# Tuning a nanobody against a VRR-NUC domain protein

The target is a VRR-NUC domain-containing protein from Caudoviricetes.

Target sequence: MLEASIEKYLIGVVKKYQGISLKLVPFGLKGIPDRLIVLPGPRIIFCELKRPEGGRYSPHQIEWRRRLTALGCEWAGVKTKAEVDALIGGTPNEQ

Starting nanobody, numbered sequentially like the target: QVQLVESGGGLVQPGRSLRLSCAASGYDIAFDTLAWYRQAPGKQRELVASILTTGRTSYADSVKGRFTISRDNGKNTVYLQMNSLKPEDTAVYYCNVGFGDYWGQGTQVTVSS

This is the structural model for those sequences.
């Protein structure tokens, strides 16, 4: 499955769950996730769209994951429709 | 170095249960999504269950109601409770951190009469 196809799928699923998906275009900052997703709740998710072949996260990406998670945001990298569904459409357990 | 070690697989009769464990080292699982994938012979690896840092869970339709994923951040371990096992569940099961590309050796689950 092509990376662009996964991005289109993600945008569609986010919309289905009444959310917003914004593309992040950073100046001078390395490792910023590709997209910011906001869902009702609220849920704030920083999402990296990975290539089908995968790959290791860079040190900058790891640091951003740590910082954002520590602030209470979610962070995920996804490369398949199943992973997108798991990320966006999962069932809450906090109740 | 990140290491993931799956255990708890085996040969069981249909209808029985197994509990899989995955111990992580070199990585703190508290900050990441945890997942179980499986791969049957001749098939692609598929996502079976996931649990987010918030505790939100997701399951493949084929295992909903039968499988339960859980995490113990204190033990740096993720679990998969598999109830009412079917021959179709036969596969090598892999744990995963962050929907990432790090894979352990997996644990074989065989469901056969």
């Amino acid at each position: 499955m092509l990376e662009a196809s996964i991005e289109k799928y993600l945008i569609g699923v986010v919309k289905k769950y009444q959310g917003i998906s914004l593309k992040l275009v950073p100046f001078g900052l390395k490792g910023i996730p590709d997209r910011l997703i906001v869902l009702p709740g609220p849920r704030i998710i920083f999402c990296e769209l990975k290539r089908p072949e995968g790959g290791r996260y860079s040190p900058h990406q790891i640091e951003w994951r740590r910082r954002l998670t520590a602030l209470g945001c979610e962070w995920a990298g996804v490369k398949t429709k199943a992973e997108v569904d798991a990320l966006i459409g999962g069932t809450p357990n906090e109740q | 170095q990140v290491q993931l070690v799956e255990s708890g697989g085996g040969l069981v009769q249909p209808g029985r249960s197994l509990r899989l464990s995955c111990a992580a080292s070199g990585y703190d699982i508290a900050f990441d999504t945890l997942a179980w994938y499986r791969q049957a012979p001749g098939k692609q690896r598929e996502l079976v269950a996931s649990i987010l840092t918030t505790g939100r869970t997701s399951y493949a339709d084929s295992v909903k109601g039968r499988f339960t994923i859980s995490r113990d951040n204190g033990k740096n371990t993720v679990y998969l409770q598999m109830n009412s096992l079917k021959p179709e569940d036969t596969a090598v099961y892999y744990c995963n951190v962050g929907f990432g590309d790090y894979w352990g050796q997996g644990t074989q689950v065989t469901v056969s009469s």

All structures and effects on binding here are a model's predictions, presumably reasonable but not measured.

## Trial 1

R56Q/F99Q/D101N was expected to reduce affinity sharply. In CDR2, Arg56 had lain against the target's Arg43, Thr91 and Pro92. In CDR3, Phe99 had covered target Val78 and Glu83, while Asp101 formed a salt bridge to Lys79. Removing an aromatic ring and two charges left no reliable pose, and no single swap could be blamed.

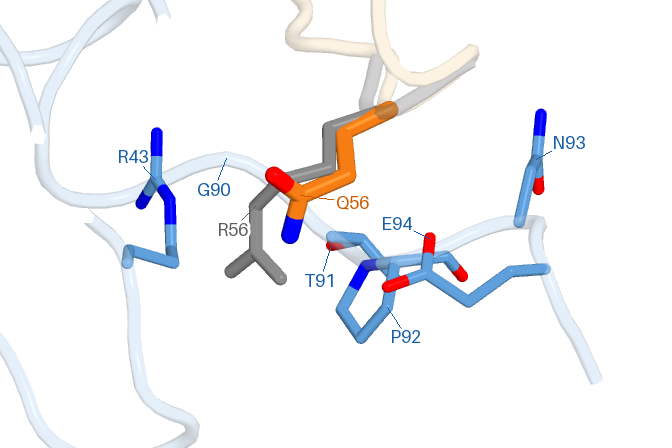
R56Q overlaid on the earlier pose near target Arg43, Thr91 and Pro92, with the old side chain gray, the new one orange and target residues blue. Dashes in these pictures mark polar contacts in a single prediction; the description keeps to bonds found in a majority of the models.

## Trial 2

With Y27W/F31L/G55A, expected affinity stayed about the same. In CDR1, Trp27 traded tyrosine's hydrogen bond to target Arg65 for packing against Ile62 and Arg65, and Leu31 touched Thr69 as phenylalanine had. In CDR2, Ala55 gained a backbone hydrogen bond to target Asn93. These hydrophobic replacements seemed tolerated, but the starting sequence remained the best design so far.

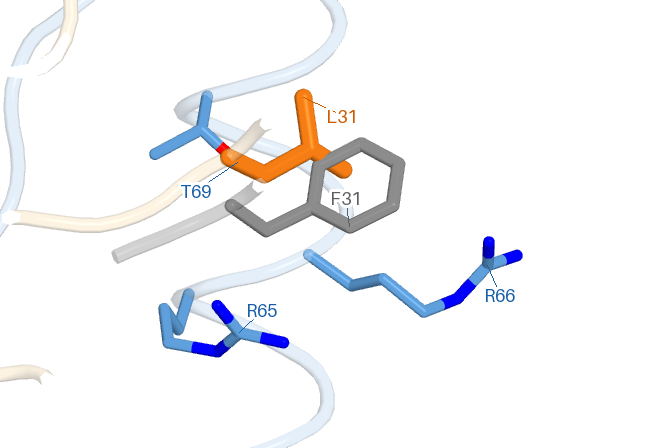
F31L beside target Arg65, Arg66 and Thr69.

## Trial 3

T53S/G98N was expected to enhance affinity, and both swaps were kept. Position 53 in CDR2 made no lasting contact either way. In CDR3, Gly98 had only grazed the target, whereas Asn98 hydrogen-bonded to its Arg65 and, through the backbone, to Lys50. The new amide was the likelier contributor, though it was not tested alone.

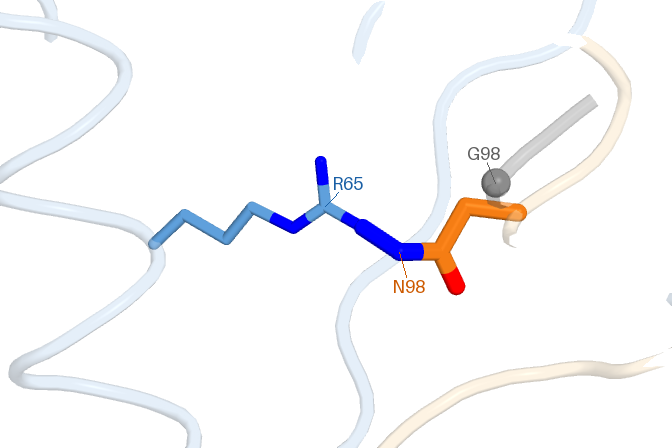
G98N beside target Arg65.

## Trial 4

The model expected T33P/L52F/R56Y to enhance affinity, making this the best design so far. Pro33 in CDR1 reached target Ala76, where threonine had made no steady contact. Phe52 in CDR2 extended leucine's contact with target Leu87 to Ala86. Tyr56 lay along target Arg43, Gly90, Thr91 and Pro92 without arginine's like charge next to Arg43. Better nonpolar coverage and less repulsion probably helped, but the swaps' shares could not be separated.

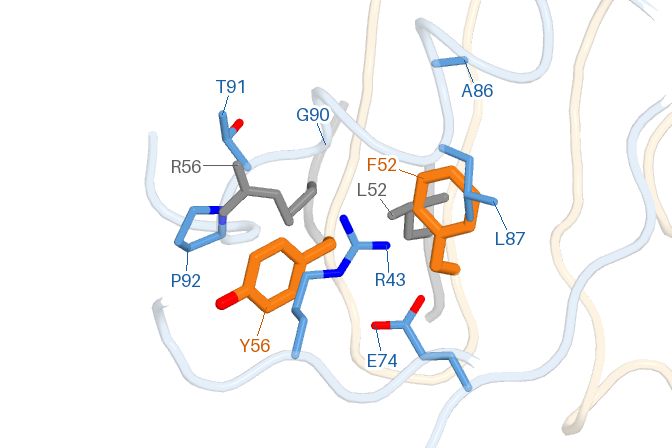
R56Y and L52F near target Arg43, Ala86, Leu87 and Pro92.

## Trial 5

P33A/N98G was set aside because it was expected to reduce affinity. Ala33 no longer reached target Ala76. Gly98 gave up asparagine's packing on that residue and its hydrogen bonds to target Lys50, Tyr57 and Gly77. Together, the smaller residues apparently left the target's strand around Ala76 poorly covered.

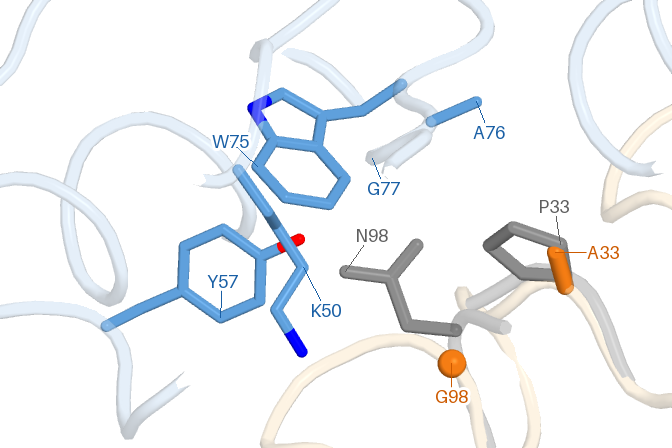
N98G and P33A near target Tyr57, Ala76 and Gly77.

## Trial 6

On its own, S58F in CDR2 was expected to reduce affinity and was not kept. Phe58 touched target Ala86 just as serine had, but the binder's Phe52 lost Ala86 and its Tyr56 lost Gly90. The ring probably crowded neighbors that were already well seated.

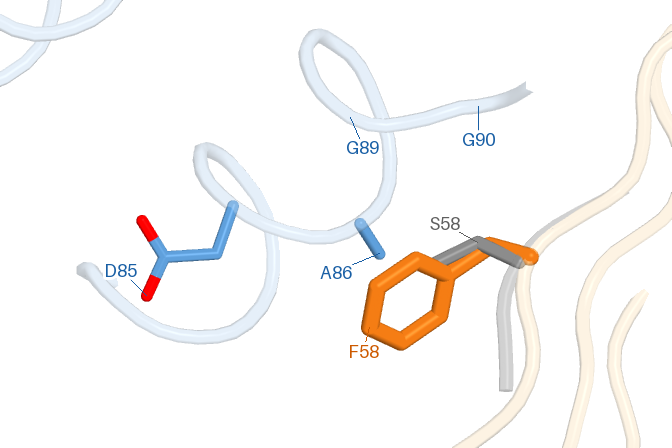
S58F beside target Asp85, Ala86 and Gly90.

## Trial 7

F99Y/G100M left expected affinity essentially unchanged, so neither CDR3 swap was retained. Tyr99 preserved the ring's packing on target Val78 and Glu83. Met100 reached target Arg51, Gly55 and Tyr57, where glycine had only brushed Lys50. However, the binder's Asn98 and Asp101 lost their bonds to Lys50, so gains and losses may have canceled.

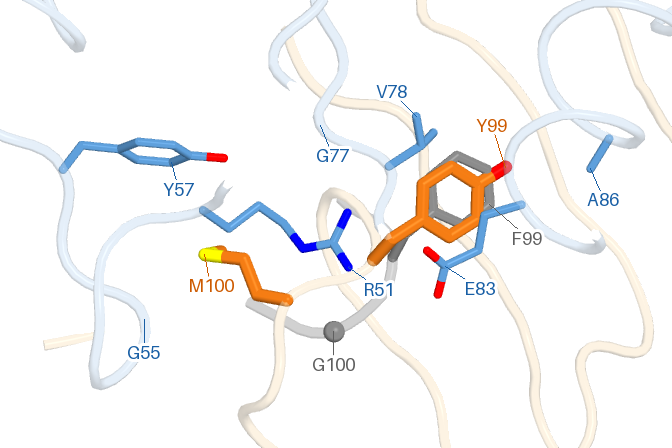
F99Y and G100M near target Arg51, Tyr57, Val78 and Glu83.

## Trial 8

Expected affinity was greatly reduced by D32S/G55D/D101T. Asp32 in CDR1 had paired with target Arg65, and Asp101 with Lys50. The swaps removed both salt bridges and added a charge at binder position 55, which had skimmed the target's Thr91 to Asn93. Losing the ion pairs was a plausible cause, but no dependable pose emerged to check this.

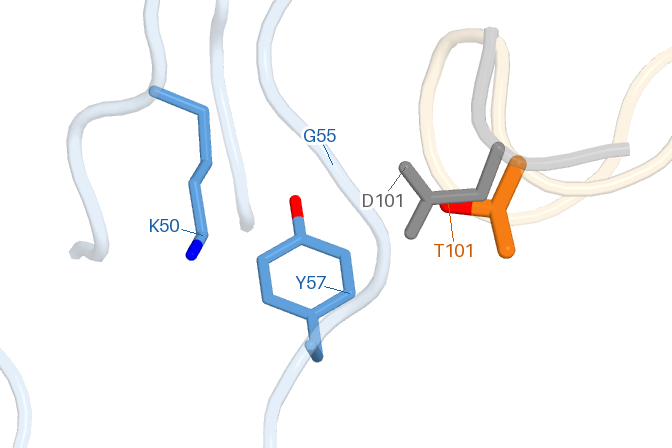
D101T near target Lys50, Gly55 and Tyr57.

## Trial 9

Y56W/N98D was also expected to reduce affinity steeply, and the model could not place the binder with certainty. Tryptophan may have been too bulky for tyrosine's seat between target Arg43 and Pro92. Aspartate, unlike Asn98, could not donate a side-chain hydrogen bond to the target's backbone at Gly77. Either could have been responsible.

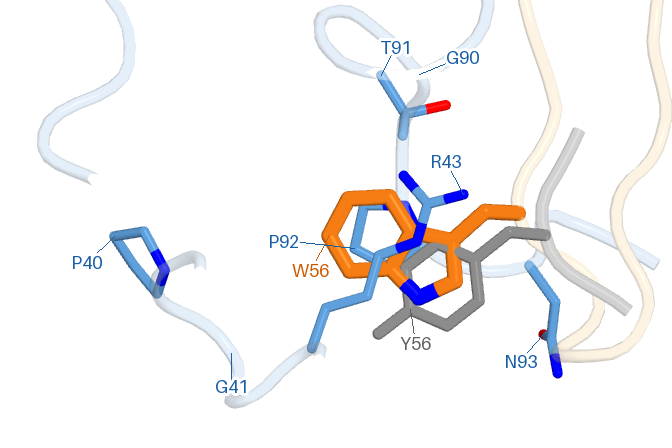
Y56W among target Arg43, Gly90, Thr91 and Pro92.

## Trial 10

A large reduction in affinity was expected from F31S/Y56K/D101E. Ser31 kept target Thr69 but lost the ring's contacts with Arg65 and Arg66. Lys56 put a positive charge back beside target Arg43 and let go of Thr91 and Pro92. Glu101 paired with target Arg65 instead of Lys50. Lost packing and renewed repulsion probably outweighed the new bonds.

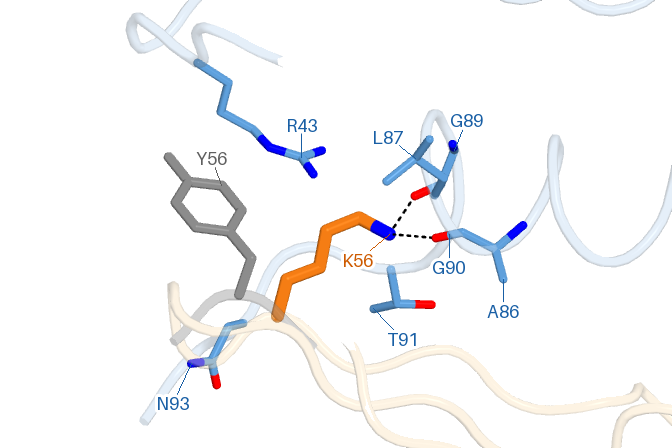
Y56K near target Arg43, Ala86 and Gly90.

## Trial 11

The single CDR3 swap G100Q was expected to enhance affinity substantially and gave a new best design so far. Gln100 only brushed target Tyr57 and Ile62, much as glycine had brushed Lys50, so its own contacts did not explain the gain.

Instead, the pose shifted. The binder's Phe99 moved from target Val78 and Glu83 to Tyr57, Ile62, Arg65 and Trp75. Asn98 packed against target Gly77, and framework Leu47 regained Ala82. Glutamine may have favored a loop shape that seated the Phe99 ring better.

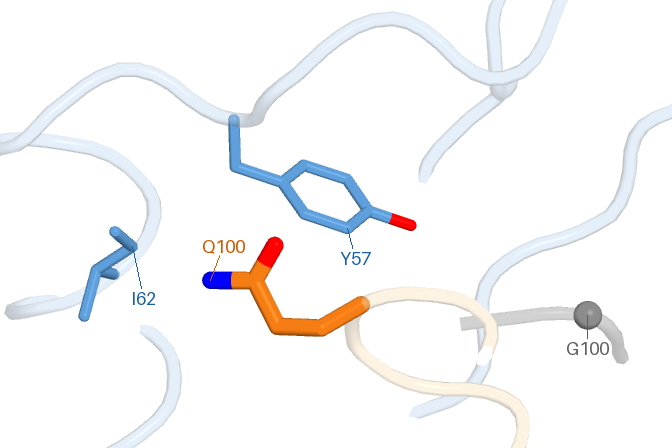
G100Q near target Tyr57 and Ile62, with the old binder overlaid on the new pose.

## Trial 12

N98Y was expected to reduce affinity drastically, and it yielded no trustworthy pose. Asn98 had sat directly against target Gly77, hydrogen-bonding to its backbone. A tyrosine ring was probably too large for that close approach.

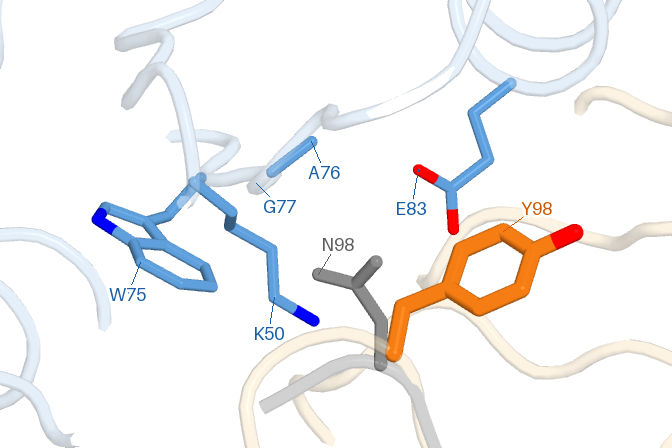
N98Y overlaid on the earlier pose near target Trp75, Ala76 and Gly77.

## Trial 13

For F99L, the expectation was much reduced affinity. Leu99 still touched target Tyr57, Arg65 and Trp75, but exchanged Ile62 for Ala76, and new contacts elsewhere did not compensate. Hydrophobicity alone seemed insufficient, perhaps because a flat ring better suits these aromatic and arginine neighbors.

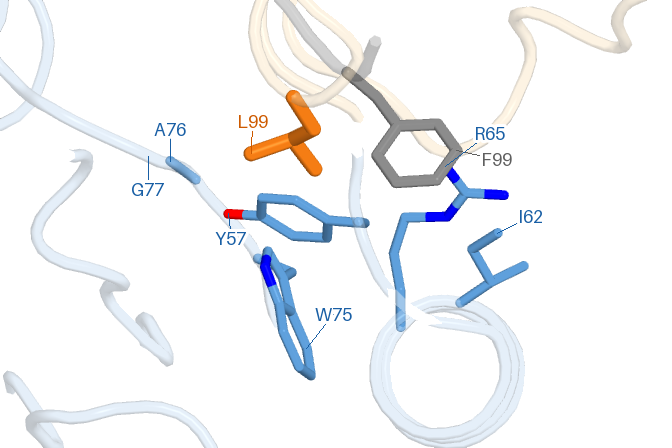
F99L among target Tyr57, Ile62, Arg65 and Trp75.

## Trial 14

Y56D/F99V was expected to reduce affinity severely, with no credible pose remaining. Asp56 offered a charge complementary to target Arg43, but little surface to cover Thr91 and Pro92. Val99 was shorter still than leucine, and presumably could not span target Tyr57 to Trp75. Since both rings went together, their costs could not be separated.

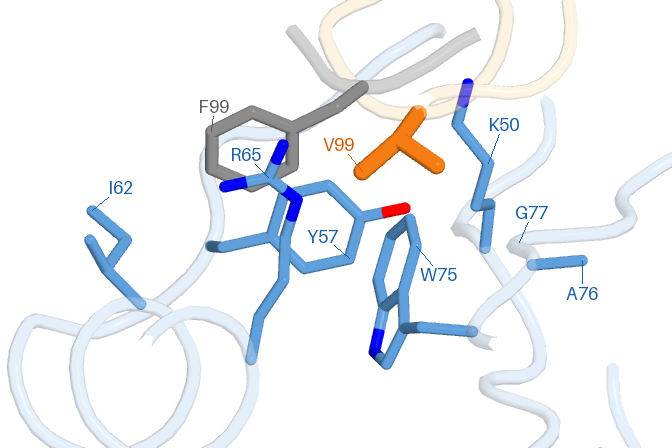
F99V overlaid on the earlier pose near target Tyr57, Ile62, Arg65 and Trp75.

## Trial 15

By itself, N98E was expected to bring a steep reduction in affinity. No convincing pose was found. Glutamate was longer than asparagine, charged, and unable to donate a side-chain hydrogen bond to the target's Gly77 backbone. With the other swaps here, this suggested a preference for a compact, neutral amide.

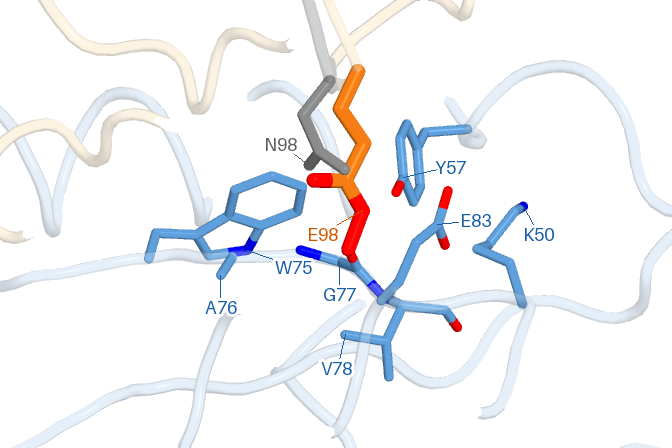
N98E near target Lys50, Ala76, Gly77 and Glu83.

## Trial 16

The pair F31R/S53G was expected to reduce affinity markedly. Arg31 still touched target Thr69, and Gly53 lost only a glancing contact with Glu74. Farther away, the binder's Asn98 left target Gly77, and Phe99 slid from Tyr57 back to Val78. The local contacts did not explain why CDR3 moved.

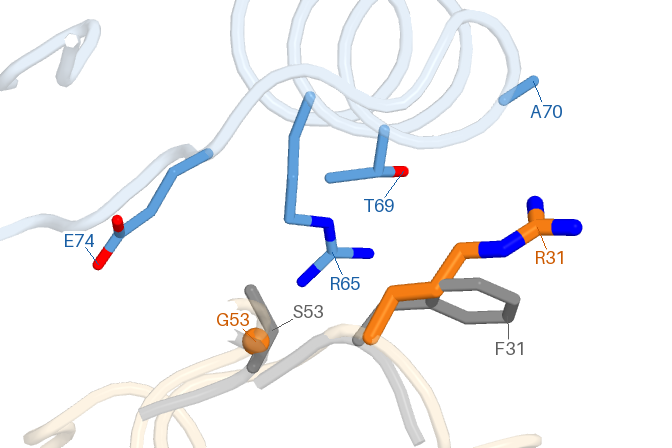
F31R and S53G near target Arg65, Thr69 and Glu74.

## Trial 17

S50Y/T57N, both in CDR2, was expected to reduce affinity heavily and left the pose unresolved. Ser50 had just grazed target Ala86, so tyrosine may have lacked room. Thr57 had bonded backbone to backbone with target Thr91, an arrangement asparagine might have disturbed by changing the local conformation.

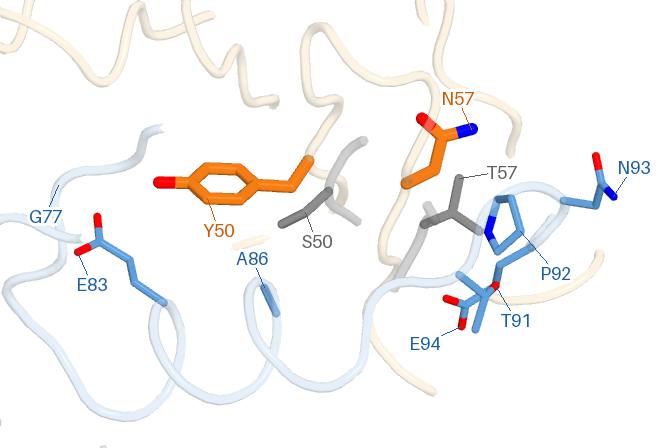
T57N and S50Y near target Glu83, Ala86 and Thr91.

## What the target wants

The best design overall came from trial 11 and carried T33P/L52F/T53S/R56Y/G98N/G100Q. It had a confidently modelled interface and was expected to bind far more strongly than the start.

Final sequence: QVQLVESGGGLVQPGRSLRLSCAASGYDIAFDPLAWYRQAPGKQRELVASIFSTGYTSYADSVKGRFTISRDNGKNTVYLQMNSLKPEDTAVYYCNVNFQDYWGQGTQVTVSS

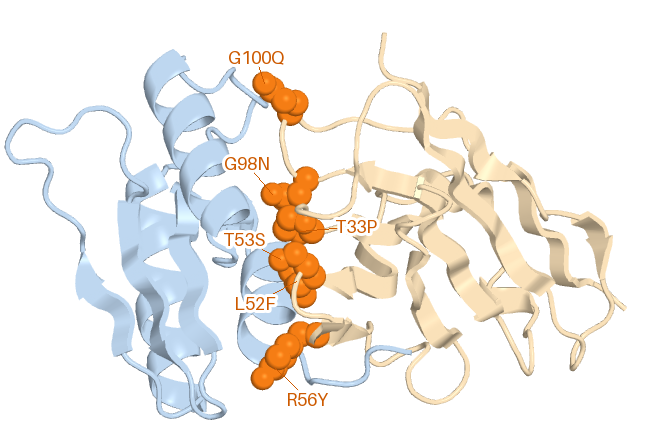
The whole final complex, with the target pale blue, the binder pale orange and side chains that differ from the start as orange spheres.

In CDR3, the predictions favored a small neutral amide at 98 against the target's Gly77 backbone, and an aromatic ring at 99 among its Tyr57, Ile62, Arg65 and Trp75. Glutamine at 100 seemed to help indirectly, through the pose. These positions had the clearest support from single swaps.

Elsewhere, the evidence came mostly from combined swaps. It favored Pro33 on target Ala76, Phe52 on Ala86 and Leu87, Tyr56 between Arg43 and Pro92, and a hydrophobic residue at 31 against Thr69. The binder's Asp32 and Asp101 supplied salt bridges to Arg65 and Lys79, while its Tyr27, Tyr37, Thr54 and Thr57 hydrogen-bonded to Arg65, Glu83, Glu74 and Thr91, respectively.

The predictions argued against bulk or negative charge at binder position 98, aliphatic residues at 99 and a large ring at 58. Less certainly, they disfavored bulk at 50, replacing the tyrosine at 56 and removing the two aspartates.